# Mutational analysis of a minibinder against a bacterial Trm112p-like protein

The target was a bacterial Trm112p-like protein, or possibly one domain of it, with the sequence: MVNPELLKILVCPENKTPLHPAAPEVLDALNAEVVAGTLKNRAGDTVTDLIQEGLIREDGAVLYIVRDDIPVMLIEEAVPLAKDGSDC

Its binding site combined a short N-terminal helix and the adjoining loops with a stretch nearer the C-terminus, presenting hydrophobic side chains, exposed backbone and several charged residues.

The starting binder was a helical protein of 71 residues: SKERKERIIKLAQRSMETQAEVFAERAKELGEEAPKKFLKFLDLFIEQMPDEEIQEVLREKKEELLKKYFG

Each design was made from the best one so far, termed the reference, and compared with it. All structures and outcomes were predicted computationally, and none was tested by experiment.

## S15K/F41L

The S15K/F41L design was predicted to bind far less tightly than the starting reference. In binder helix 1, S15 had hydrogen-bonded to the backbone of target P71 and M73, while F41 in helix 2 had rested on target L6 and L10. The mutant could not be placed reliably on the target. Lysine may have been too long for the serine's site, although the two mutations were not separated.

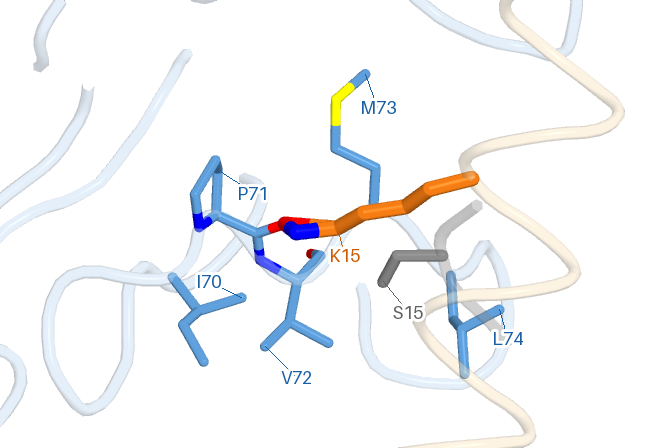
Binder mutation S15K beside target P71, V72 and M73, with the old side chain in gray, the new one in orange and target residues in blue. The close-ups each come from a single predicted structure, whose polar contacts are dashed; the description keeps to bonds found in a majority of the models.

## R7K/S15A/Q48S

Against the reference, R7K/S15A/Q48S lost on predicted affinity. Binder K7 dropped the salt bridge that arginine had made with target D49, and binder A15 touched target V72 but lacked the hydrogen-bonding hydroxyl. Binder Q48, in helix 2, had bonded to the backbone of target M1, N3 and D69, whereas the shorter serine made no lasting contact. Any of these polar losses could have contributed.

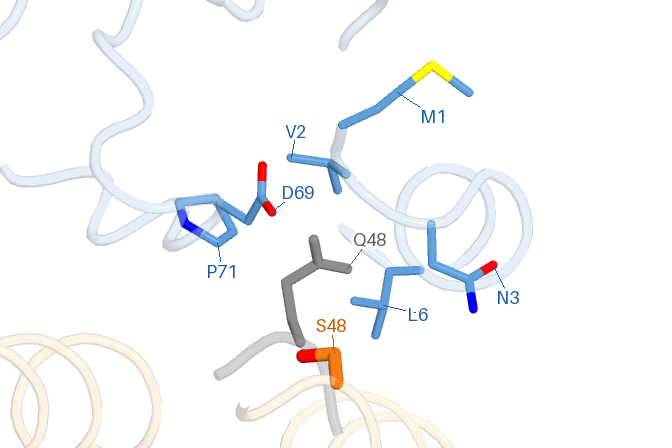
Binder mutation Q48S with target M1, N3, L6 and D69.

## V22I

Carrying V22I, the modelled complex appeared more stable than the reference. In binder helix 1, valine had lain against target V11 and K16, and isoleucine kept both while also reaching target P13. Its extra carbon probably fitted this loop more fully, even though binder T18 lost its packing on P13 and its hydrogen bond to target M73. This design became the reference.

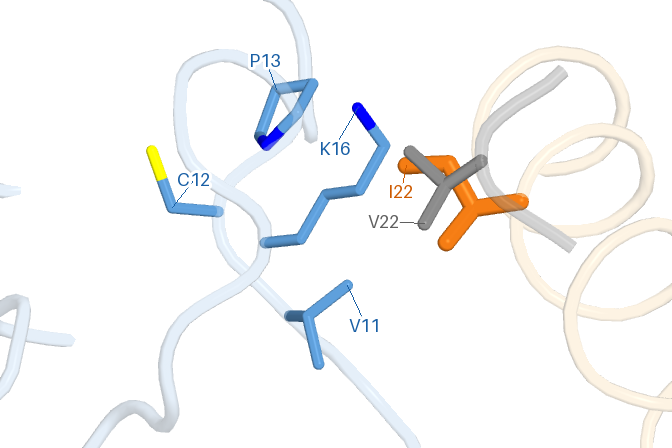
Binder mutation V22I with target V11, P13 and K16.

## K40I/Q48I

Given K40I/Q48I, predicted binding dropped sharply. In binder helix 2, K40 had formed a salt bridge with target E5, and isoleucine found no persistent partner there. Binder I48 still lay against target L6 and P71, but its side chain could not hydrogen-bond to the backbone. Hydrophobic contact seemed a poor exchange for these polar interactions.

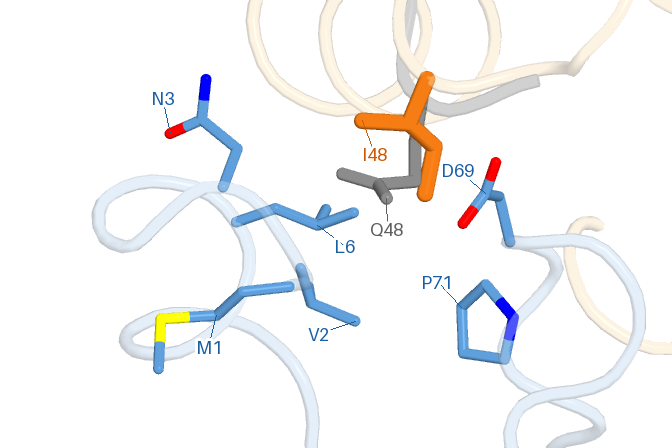
Binder mutation Q48I with target M1, N3, L6, D69 and P71.

## I8L/F23L

The I8L/F23L design was expected to bind about as tightly as the reference. In binder helix 1, I8 had only grazed target D68 and I70, whereas leucine settled against both and against target R67. Binder L23 met target I9, as phenylalanine had. The added packing, accompanied by losses elsewhere, brought no net benefit, and the pair was not retained.

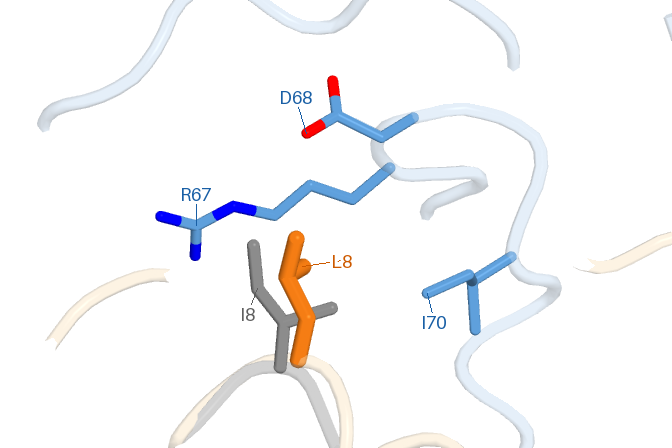
Binder mutation I8L with target R67, D68 and I70.

## T18V/F23L/K37E

Against the reference, T18V/F23L/K37E won on predicted affinity. Binder V18, like threonine before it, only skirted target P13, M73 and L74, though a nonpolar side chain may have suited those neighbours better. Binder L23 stayed on target I9, now joined from helix 2 by K40 and by E37, where lysine had made no lasting contact. No single mutation could be credited, and all three were carried forward.

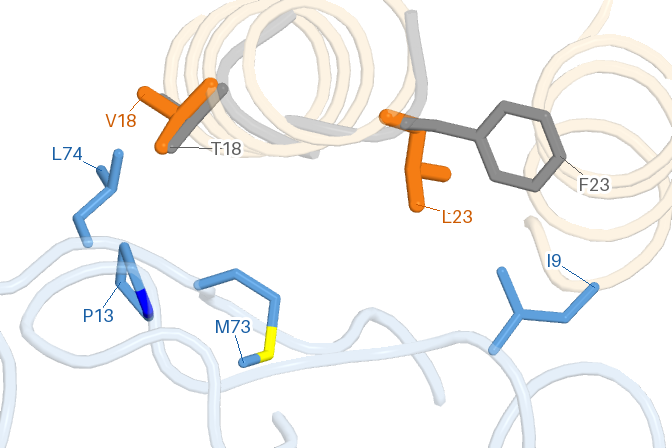
Binder mutations T18V/F23L with target I9, P13, M73 and L74.

## A12L/S15P/Q19I

With A12L/S15P/Q19I, the modelled complex appeared far less stable than the reference, and no dependable binding geometry emerged. Binder A12 had lightly touched target I70, while binder Q19 had lain against target L10 and M73 and bonded to the backbone of target V11. The mutations removed the hydrogen-bonding side chains at both 15 and 19, and proline may also have distorted helix 1.

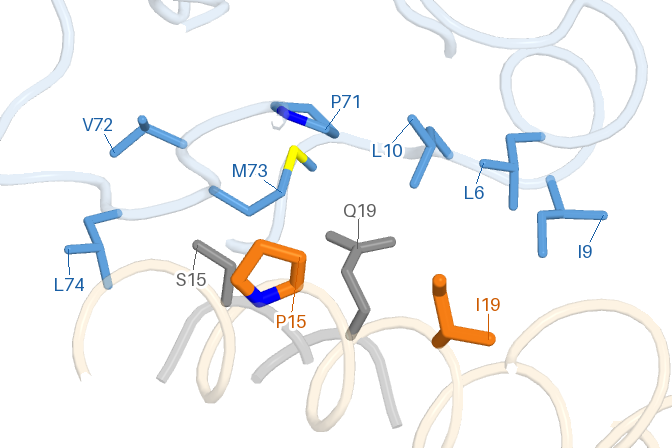
Binder mutations S15P/Q19I with target L10, P71, V72 and M73.

## P35L/D51S

Predicted binding rose with P35L/D51S. Neither binder position, 35 in helix 2 or 51 in the following loop, held a stable contact with the target before or after mutation, so the contacts did not explain the gain. Leucine generally favors a helix more than proline does, which made an effect on the binder's own fold plausible. Both mutations entered the reference.

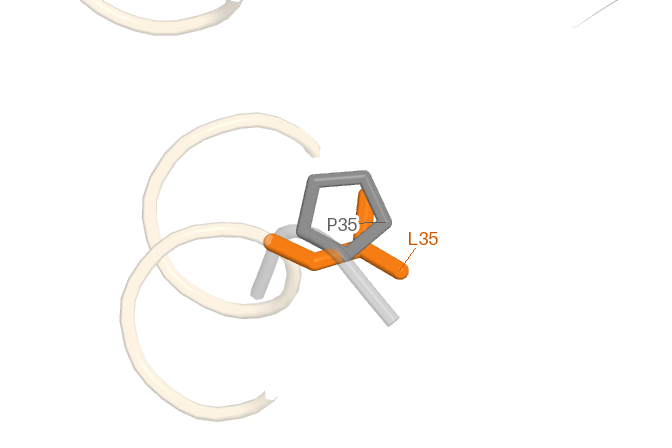
Binder mutation P35L, with no target residue near enough to be drawn.

## E37A/Q48L/P50A

The E37A/Q48L/P50A design was predicted to bind much less tightly than the reference. Binder L48 kept its packing against target L6 and P71 but gave up glutamine's hydrogen bonds, as isoleucine had. In the binder loop, A50 lost proline's contacts with target D68 and I70, and binder A37 scarcely reached target I9. The losses at 48 and 50 may together have loosened this end of helix 2.

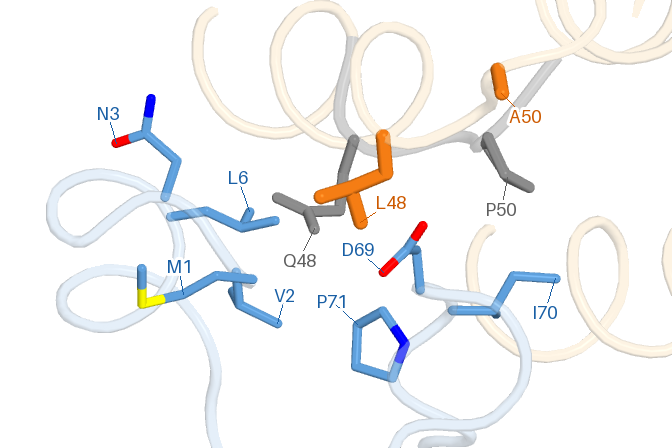
Binder mutations Q48L/P50A with target M1, N3, D69, I70 and P71.

## L11K/S15Y/Q48Y

Against the reference, L11K/S15Y/Q48Y lost heavily on predicted affinity, and its placement was too uncertain to assign contacts. Binder L11 had rested against target V72 and E77. Lysine put a charge at that position, while bulky tyrosines replaced binder S15 and Q48, probably crowding sites that had approached the target backbone closely.

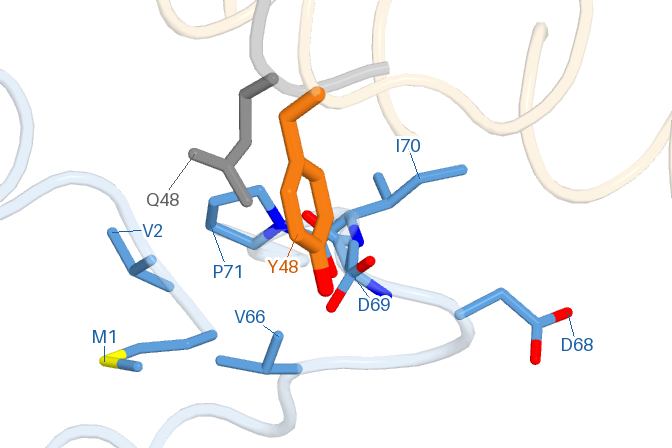
Binder mutation Q48Y, laid onto the earlier design's pose, with target M1, V2, D69 and P71.

## S15E/Q48S

Carrying S15E/Q48S, the computed complex appeared far less stable than the reference. Binder E15 still bonded to the backbone of target M73 and reached target P13, but lost the bond to target P71. Binder S48 merely brushed target I70 and V72. The binder shifted, and its R7 and L11 lost hold of target E77, suggesting that polarity alone was insufficient without a suitable side-chain length.

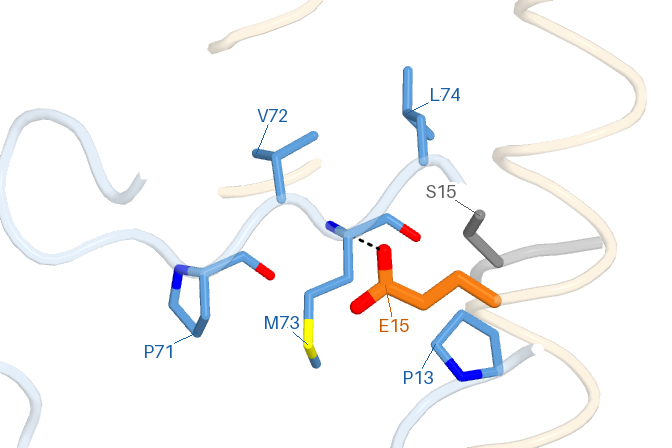
Binder mutation S15E, with the old binder laid onto the new pose, beside target P13, P71 and M73.

## R7K/K40R/F45L

Given R7K/K40R/F45L, predicted binding fell steeply. Binder R40 preserved lysine's contacts with target E5 and I9, but binder K7 lost arginine's salt bridge to target E77. In helix 2, binder L45 kept target P71 and lost target L6, while binder Q48 ceased packing against either. The shorter side chains at 7 and 45 were the likelier causes, though neither was tested alone.

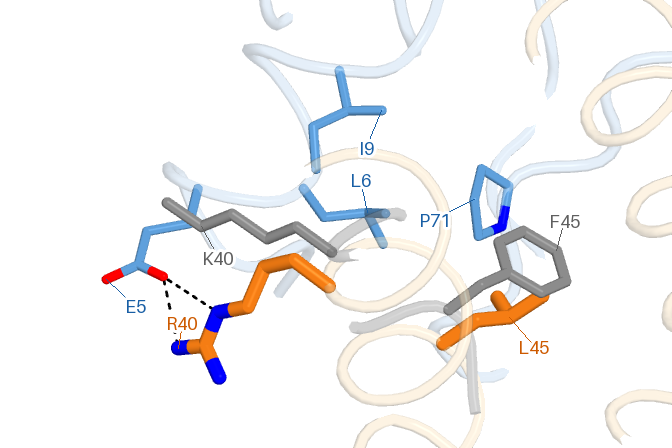
Binder mutations K40R/F45L with target E5, L6, I9 and P71.

## L44M

Taken alone, L44M was predicted to make binding far weaker than in the reference. Methionine in binder helix 2 lay against target E5 and L6, just as leucine had. Nearby, binder E37 lost target I9, and contact with target L10 passed from binder F41 to F45. These modest changes did not readily explain so large a loss, but leucine's branched shape may have supported the surrounding packing better.

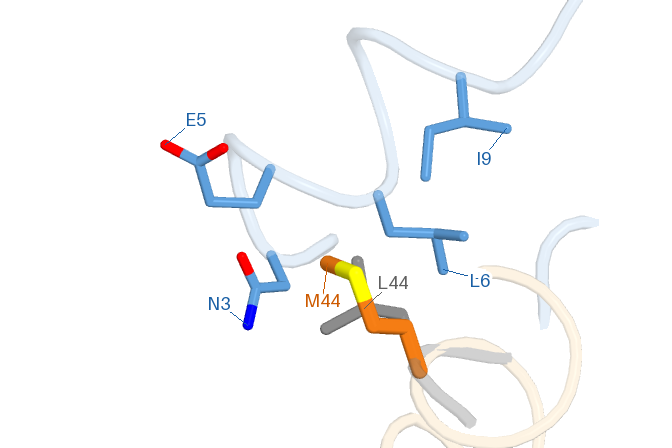
Binder mutation L44M with target N3, E5, L6 and I9.

## E37K

Against the reference, E37K tied on predicted affinity. The restored binder lysine only grazed target I9, where glutamate had packed. Neither that contact nor the charge seemed to matter much, which pointed to T18V, perhaps with F23L, as the likelier source of the earlier gain. The reference kept E37.

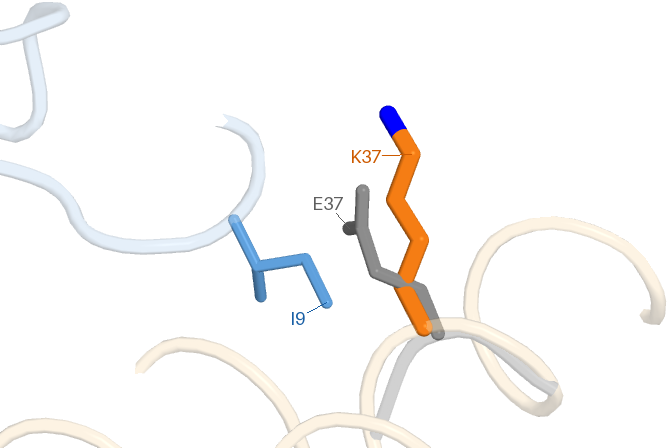
Binder mutation E37K with target I9.

## R14K/Q19H/E37D

With R14K/Q19H/E37D, the modelled complex appeared much less stable than the reference. Binder K14 retained arginine's packing on target L74 and salt bridge to target E76, while binder D37 hardly reached target I9. Binder H19 kept glutamine's contacts and added packing on target V11. However, binder I22 lost that same valine, binder S15 lost its bond to target P71, and binder F45 left target L6. The histidine ring may have displaced its neighbours, although its effect was not isolated.

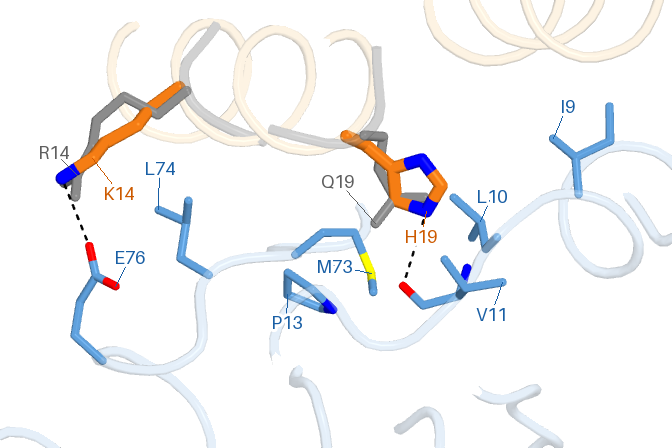
Binder mutations R14K/Q19H with target L10, V11, M73, L74 and E76.

## Q19K/I22T/Q48T

Predicted binding dropped markedly with Q19K/I22T/Q48T, and no reliable arrangement of the complex was obtained. The binder lost the glutamines that had bonded to the target backbone, and a smaller, polar threonine replaced the isoleucine that had covered target V11, P13 and K16. The design probably weakened hydrogen bonding and hydrophobic packing together.

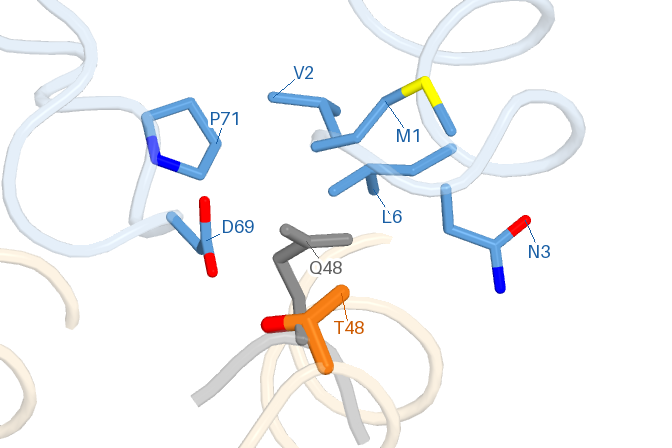
Binder mutation Q48T with target M1, N3, L6 and D69.

## T18V/V22I/F23L/P35L/K37E/D51S and the preferences of the target

The best design overall arose at the P35L/D51S step and also carried V22I and T18V/F23L/K37E. It had a confidently modelled interface and was predicted to bind far better than the starting binder.

Its sequence was: SKERKERIIKLAQRSMEVQAEILAERAKELGEEALKEFLKFLDLFIEQMPSEEIQEVLREKKEELLKKYFG

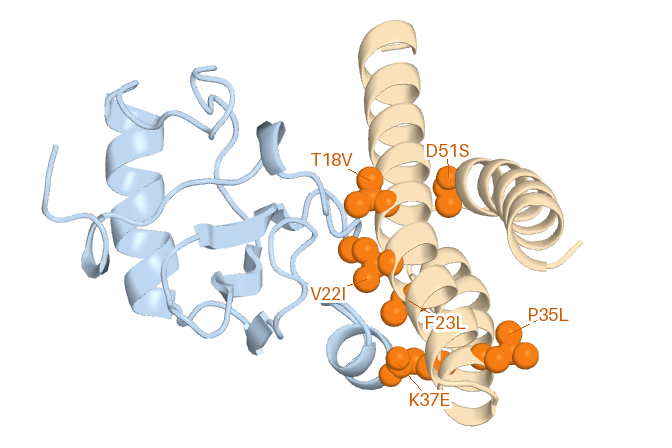
The final complex, with the target in pale blue, the binder in pale orange and side chains that differ from the start as orange spheres.

The predictions favored a binder that met the target's exposed backbone with polar side chains of suitable length: serine at 15 for target P71 and M73, glutamine at 19 for target V11, and glutamine at 48 for target M1, N3 and D69. Every design that replaced one of these fared worse, although each carried more than one mutation.

Around them, the predictions favored closely fitted hydrophobic residues. Single mutations supported isoleucine over valine at binder position 22 and leucine over methionine at 44. Less direct evidence supported binder F41 and F45 against target L6, along with binder L11 and V18, and the salt bridges from binder R7 and K40 to target E77 and E5, respectively. Binder position 37 accepted either charge, and P35L/D51S helped from outside the interface. The changes to avoid, on these predictions, were bulky residues or proline at binder position 15, shorter or nonpolar replacements for the glutamines, and swaps that looked conservative but altered the packing on the target's N-terminal helix.